The target is a GYD domain-containing protein from unclassified Candidatus Bathyarchaeota.

Target sequence: MALRFVALLRLYSASAARDHVPMLKRIASVEPPPGVRVIGAFCLLGAYDGLVLFEAQDMAAAREFVNRILARGIYRVDVMGAIPVGEL

Starting binder sequence: SVEANANLLLKAAKEIYKNFKKSKDYETRKDLLRRFAVVYSIFDHLLNSAAKKGYDKKKLKHRRKQLAKVKKVLKKMEAEVAVDEKAYKKRKGL

All structures and binding outcomes described here were computed, not measured.

## Design 1: D31S, R35G, I42A

In the binder's second helix, Asp31 formed a salt bridge with the target's Arg10, while Arg35 and Ile42 lay against target Gly46 and Cys43. With all three substituted, the design was predicted to bind more weakly than the starting binder. Ser31 offered Arg10 only a hydrogen bond, and Gly35 and Ala42 hardly reached the target. New contacts nearby apparently could not offset the losses.

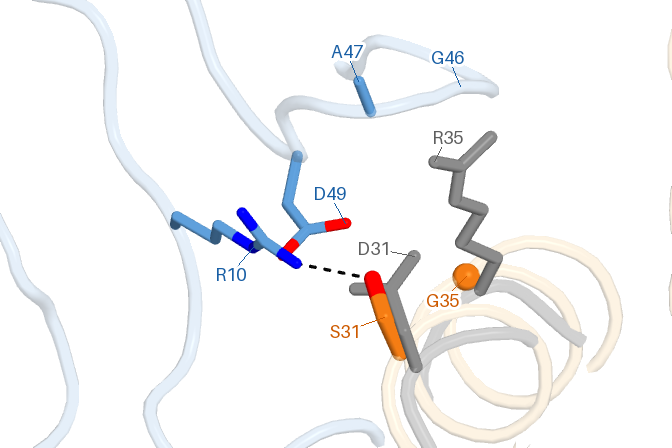
R35G and D31S near target Arg10, Gly46 and Asp49, with old side chains gray, new ones orange and target residues blue. Here and below, any dashes link polar atoms that lie close in one sampled model; the text goes by what most predictions agree on, which may be fewer bonds.

## Design 2: L8I, R34E, A37S, V38I

Binder Arg34 formed a salt bridge with target Asp49, hydrogen-bonded to the Ala47 backbone and lay along Arg10, Leu11, Ser13 and Ala14. Binder Leu8 touched target Leu45, Ala37 touched Ala14, and Val38 grazed several residues. This design scored far below the start, and no reliable binding arrangement emerged. Reversing the charge facing Asp49 was a plausible cause, though the four substitutions could not be separated.

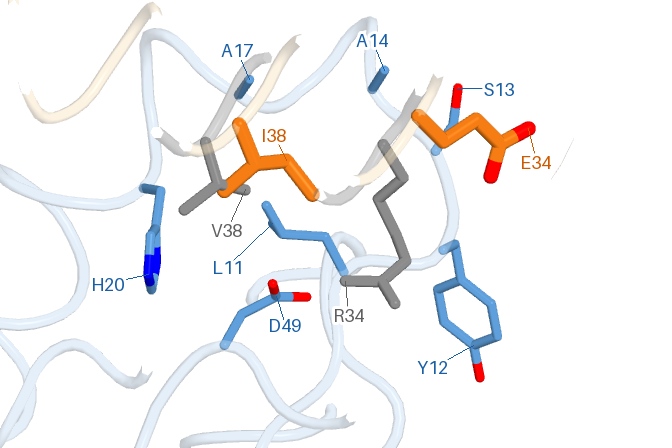
R34E and V38I with target Leu11, Ala14, His20 and Asp49.

## Design 3: R34D

Here only Arg34, the binder's partner for target Asp49, was changed. The design came out far behind in the prediction, again without a dependable complex. Aspartate is short and negative, so it probably repelled Asp49 while giving up arginine's packing and backbone hydrogen bond. The nearby positive charge of target Arg10 did not rescue it.

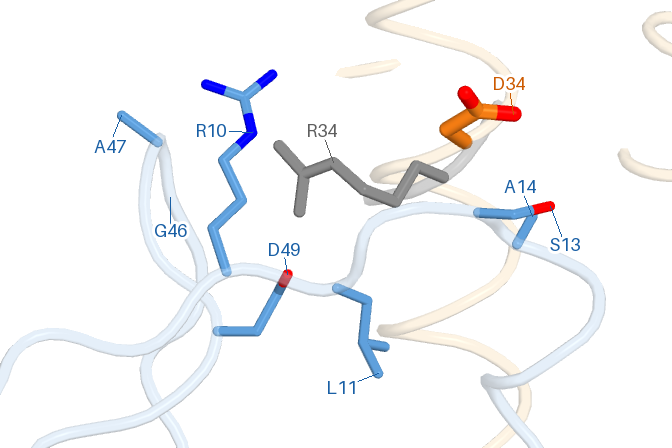
R34D with target Arg10, Leu11, Ala47 and Asp49.

## Design 4: H45Y

Further along the binder's second helix, His45 rested on Val21 in a target helix. Tyrosine here was predicted to bind more tightly, and this became the working design. Tyr45 kept the Val21 contact and reached target Lys25 as well. Its larger ring likely covered more of the helix, including the nonpolar stem of the lysine.

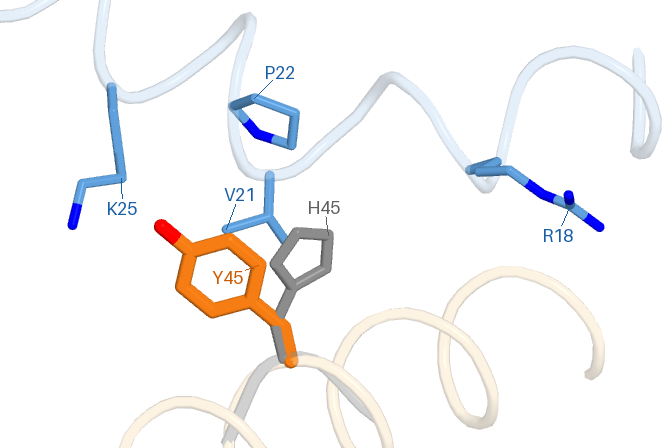
H45Y beside target Val21, Pro22 and Lys25.

## Design 5: R35K, A37K, I42V

Binder Arg35 hydrogen-bonded to the backbone of target Gly46, Ala37 sat against Ala14, and Ile42 touched Val21 and Cys43. The triple substitution scored far below the working design. Val42 kept both contacts and Lys37 extended to target Ala17, but Lys35 lacked the hydrogen bond. Binder Arg34 also lost its hold on Leu11 and the Ala47 backbone, suggesting that the changes had disturbed this neighbor.

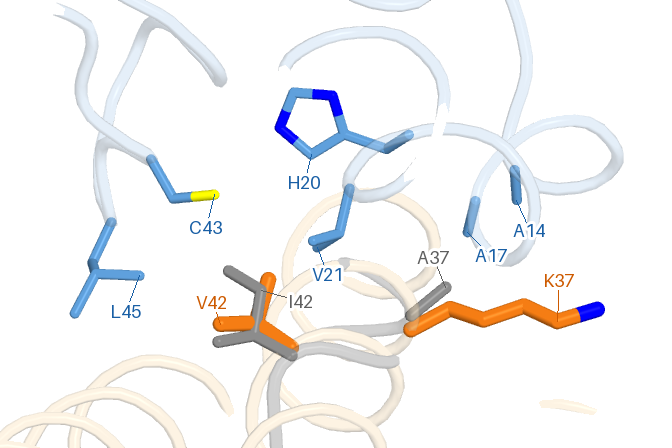
I42V and A37K with target Ala14, Ala17, Val21 and Cys43.

## Design 6: S41Y

The binder's small Ser41 touched target Ala17 and hydrogen-bonded to its backbone. Replacing it with tyrosine put the design ahead in the prediction, so S41Y joined H45Y in the working design. Tyr41 packed against both Ala17 and Arg18 and formed a hydrogen bond with Arg18. Alanine's tiny side chain probably left room for a ring, which could cover surface that serine could not.

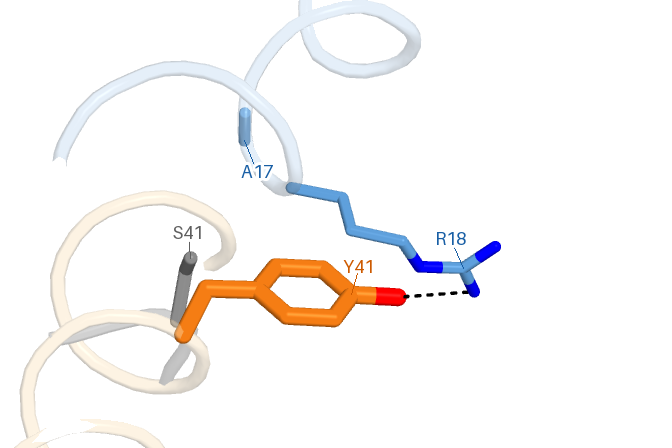
S41Y next to target Ala17 and Arg18.

## Design 7: L33H

Binder Leu33 touched the target only at Ala14. With histidine in its place, predicted binding was about the same, and the working design stayed unchanged. His33 made the same contact, suggesting that this spot did not need a strictly hydrophobic side chain.

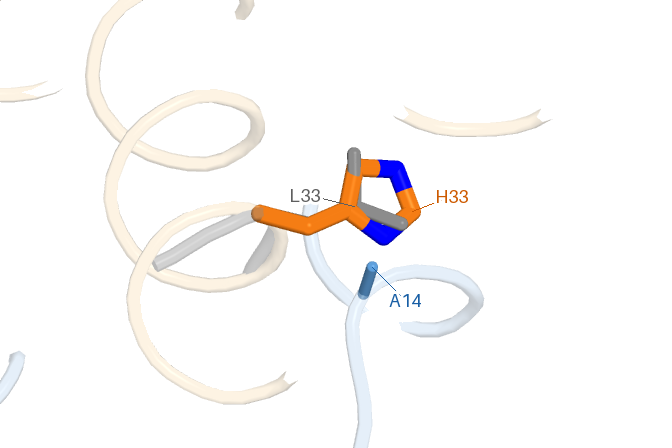
L33H beside target Ala14.

## Design 8: L9H

In the binder's first helix, Leu9 leaned on Leu45 in a target loop. The histidine version scored roughly level with the working design and was not kept. His9 still touched Leu45, although binder Ala12 no longer did. The ring seemed an adequate stand-in for leucine.

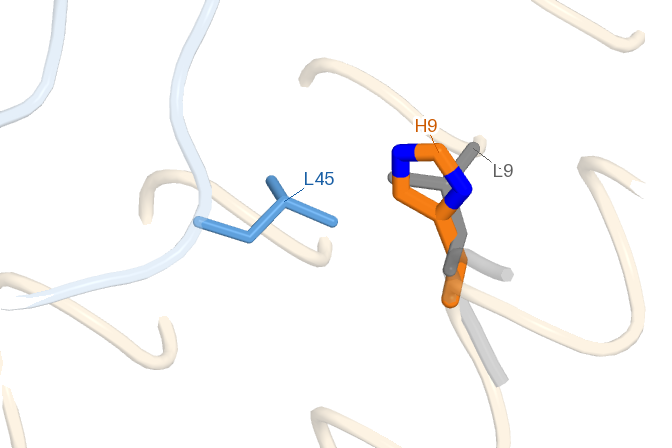
L9H beside target Leu45.

## Design 9: Y41D

This substitution put aspartate in place of binder Tyr41, which covered target Ala17 and Arg18. The design was predicted to bind far more weakly, and its placement on the target was uncertain. A negative charge might look suited to Arg18, but the result suggested that the site favored a ring's broad contact over a short, charged group.

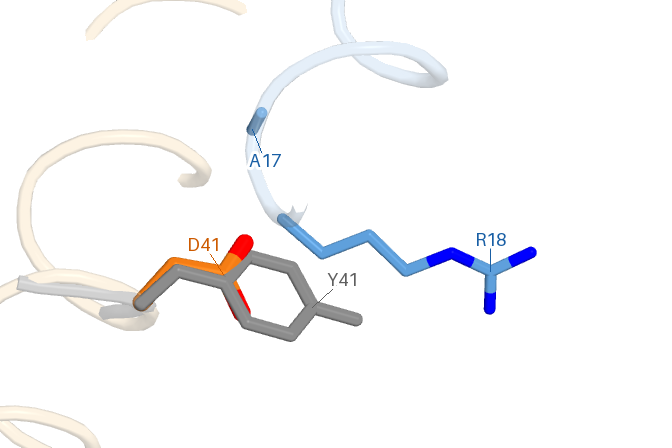
Y41D near target Ala17 and Arg18.

## Design 10: R34K, R35Q, Y45F

Binder Arg34 and Arg35 hydrogen-bonded to the target backbone at Ala47 and Gly46, and Tyr45 to target Lys25. These fairly conservative substitutions left the design behind in the prediction. Lys34 preserved the Asp49 salt bridge and Phe45 packed against Val21, Pro22 and Lys25, but all three hydrogen bonds disappeared. Keeping a charge and a ring was apparently not enough, though no single change could be blamed.

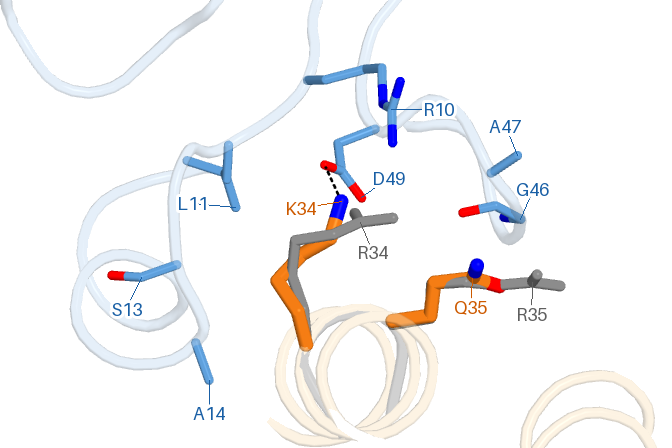
R34K and R35Q with target Gly46, Ala47 and Asp49.

## Design 11: E15A, I16D, Y41G

Glu15 and Ile16, in the binder's first helix, had no consistent target contact, whereas Tyr41 lay over target Ala17 and Arg18. The combination scored below the working design. None of the new residues steadily touched the target. Losing the ring was the likeliest explanation, although glycine and aspartate may also have destabilized the binder's helices.

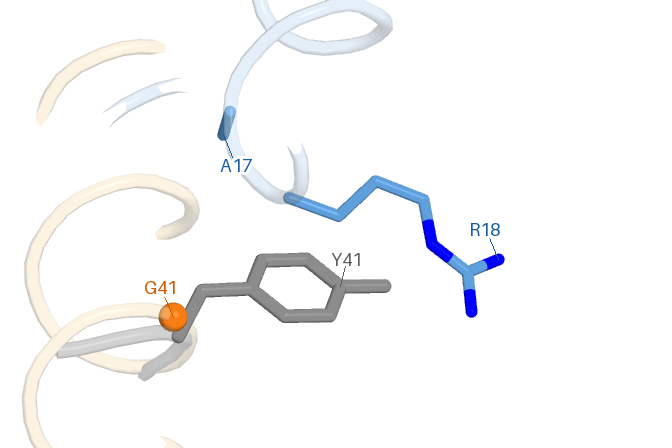
Y41G with target Ala17 and Arg18.

## Design 12: R35Y

Binder Arg35 lay along the target loop at Gly46 and Ala47, hydrogen-bonding to the Gly46 backbone. A tyrosine here was predicted to bind more weakly. It packed against Leu45 and Gly46 and bonded to the Leu45 backbone instead, while binder Arg34 switched its backbone bond from Ala47 to Gly46 and left Ser13. The ring may have upset the fit of both positions against the loop.

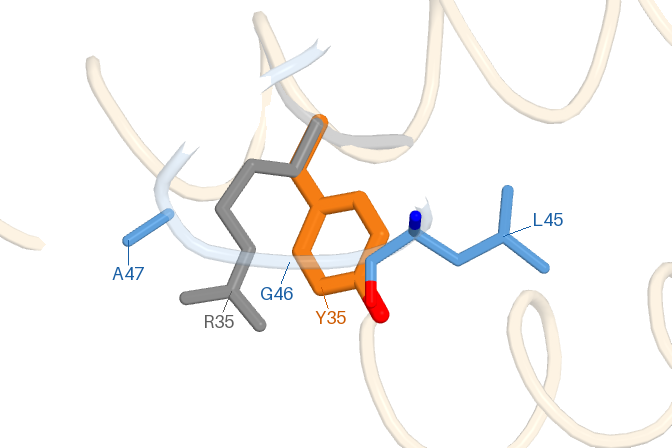
R35Y against target Leu45, Gly46 and Ala47.

## Design 13: Y45M

Binder Tyr45, which touched target Val21 and hydrogen-bonded to Lys25, became methionine. The design came out behind in the prediction. Met45 contacted Val21 and Pro22 but not Lys25. Like the original histidine, it apparently covered this stretch of helix less well than tyrosine did.

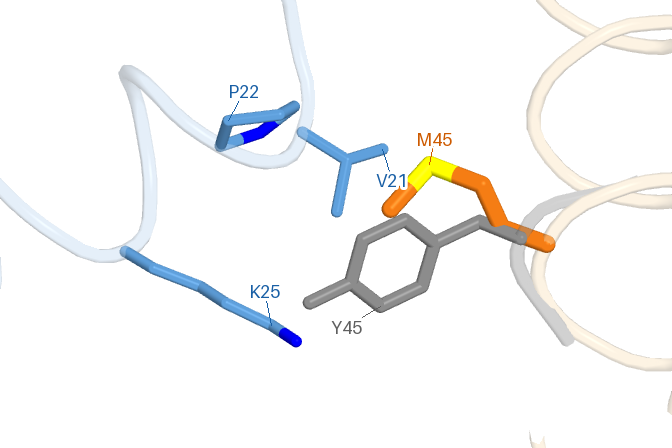
Y45M beside target Val21, Pro22 and Lys25.

## Design 14: L33H, I42V, M77I

Binder Leu33 touched target Ala14 and Ile42 touched Cys43, while Met77 in the third helix had no lasting target contact. Together the substitutions scored above the working design, and all three were carried forward. His33 stayed on Ala14, Val42 met both Val21 and Cys43, and binder Val38 settled against Asp49. A smaller residue at 42 may have allowed a closer fit. However, I42V had also appeared in design 5 and L33H alone had been neutral, so the source of the gain remained unclear.

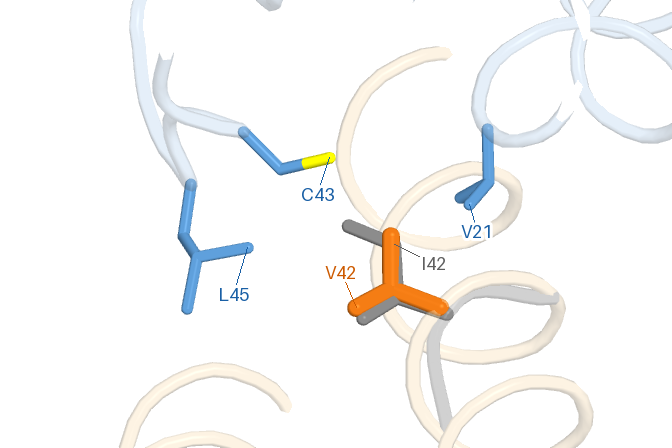
I42V with target Val21, Cys43 and Leu45.

## Design 15: K57Q

Lys57, in the binder's third helix, made no regular contact with the target. Glutamine left predicted binding essentially unchanged and was not adopted. It made no steady contact either, so the charge here probably mattered little.

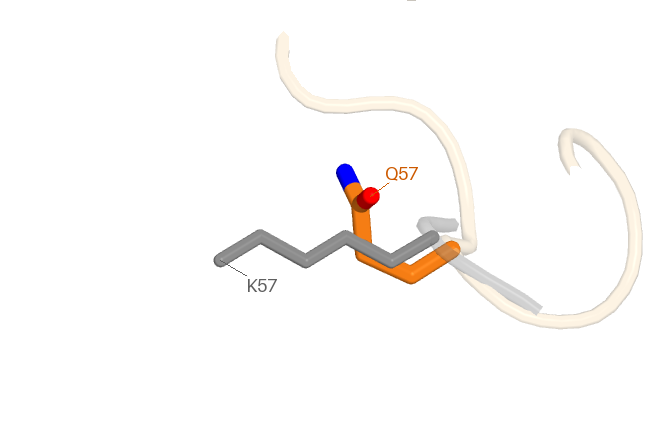
K57Q, with no target residue close enough to be drawn.

## Design 16: L8A, R34E, Y45F

Binder Leu8 touched target Leu45, Arg34 held Asp49 and the Ala47 backbone, and Tyr45 covered Val21, Pro22 and Lys25. This design was predicted to bind far more weakly. Phe45 retained its packing, but Ala8 only grazed Leu45 and Glu34 touched just Ser13 and Ala14. Binder Arg35 took over the Asp49 salt bridge, apparently a poor substitute for all that Arg34 had supplied.

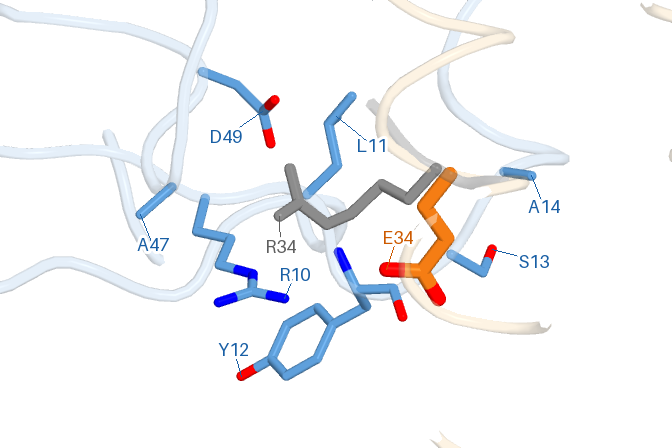
R34E with target Arg10, Ser13, Ala14 and Asp49.

## Design 17: V38F

Binder Val38 sat against target Asp49, in the middle of the helix's binding face. With phenylalanine there, the design fell far behind in the prediction and yielded no trustworthy complex. Valine had lain close to target Leu11, Ala17, His20 and Leu44 from the start, so the ring probably had too little room.

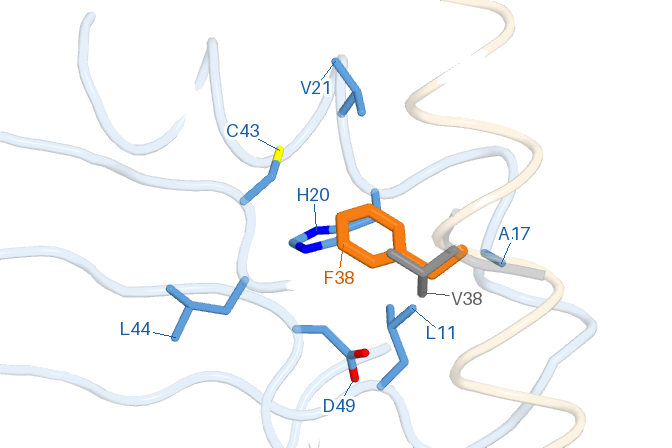
V38F among target Leu11, Ala17, His20, Leu44 and Asp49.

## Design 18: H33Y, R34H, R35I, Y41F

Binder His33 touched target Ala14, Arg34 and Arg35 lay against Asp49 and the loop before it, and Tyr41 hydrogen-bonded to Arg18. The four substitutions scored far below the working design. Each new residue still touched the target, but His34 traded the salt bridge for a hydrogen bond to Asp49 and lost Ala47. Ile35 also lost Ala47, and Phe41 lacked the hydroxyl for Arg18. These losses likely added up.

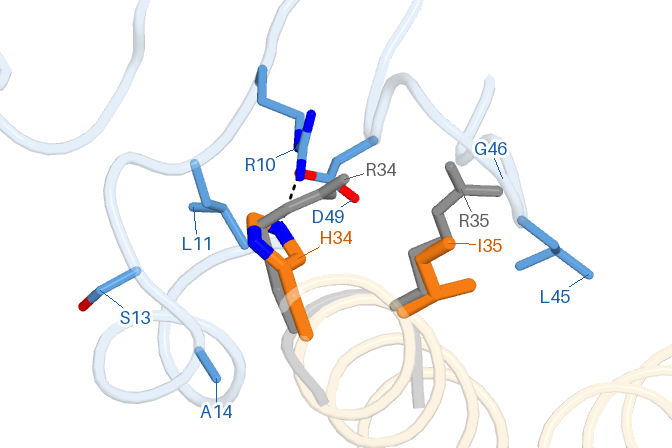
R34H and R35I with target Leu11, Gly46 and Asp49.

## Design 19: L9H, K11A, A12P, V42S

In the binder's first helix, Leu9 and Ala12 touched target Leu45, and Lys11 had no steady partner. Val42, in the second, met target Val21 and Cys43. The design was predicted to bind more tightly, and all four substitutions were kept. His9 and Pro12 touched Leu45 while Leu8 came away, Ser42 only brushed the target, and binder Arg35 regained its bond to the Gly46 backbone. Proline often bends a helix and may have adjusted the fit, but the contacts did not clearly explain the gain.

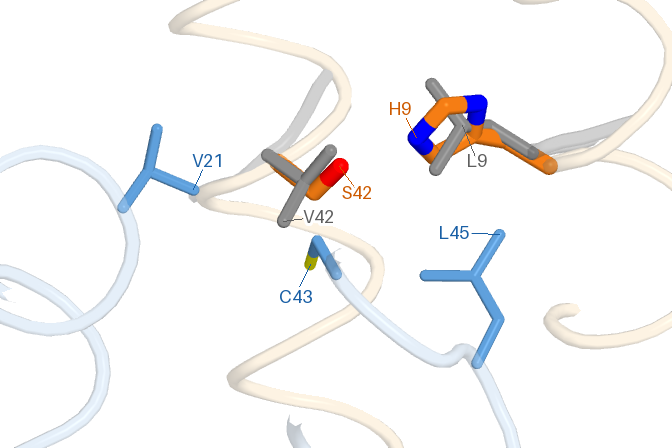
V42S and L9H with target Val21, Cys43 and Leu45.

## What the predictions favor

Design 19 was the best overall, scoring far above the start with a confidently modelled interface. It carried L9H, K11A, A12P, L33H, S41Y, V42S, H45Y and M77I.

Final binder sequence: SVEANANLHLAPAKEIYKNFKKSKDYETRKDLHRRFAVVYYSFDYLLNSAAKKGYDKKKLKHRRKQLAKVKKVLKKIEAEVAVDEKAYKKRKGL

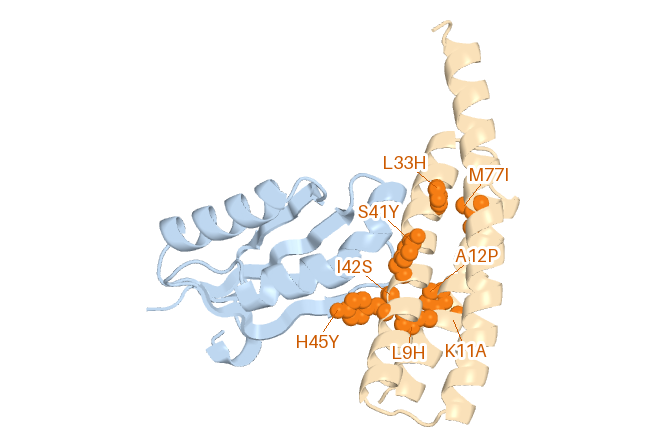
The whole final complex, with the target pale blue, the binder pale orange and side chains that differ from the start as orange spheres.

The predictions favored an interface carried by the binder's second helix. Position 34 preferred arginine, which could pair with target Asp49, bond to the Ala47 backbone and pack along Leu11, Ser13 and Ala14 all at once. Arginine also suited position 35, against the backbone of the Gly46 loop. Every design that replaced either one scored lower, though only R34D and R35Y were tested alone.

Tyrosines at binder positions 41 and 45 gave the clearest individual gains, the first over target Ala17 and Arg18, the second over Val21, Pro22 and Lys25. Position 38 appeared to need a compact side chain such as valine, and alanine remained at 37. Positions 9 and 33 tolerated histidine, while serine at 42 and proline at 12 were supported only in combination.

The predictions argued most strongly against an acidic residue at 34 or 41 and a bulky ring at 38. They favored keeping both arginines, leaving the middle of the helix compact and covering the target's helical surface with two tyrosines.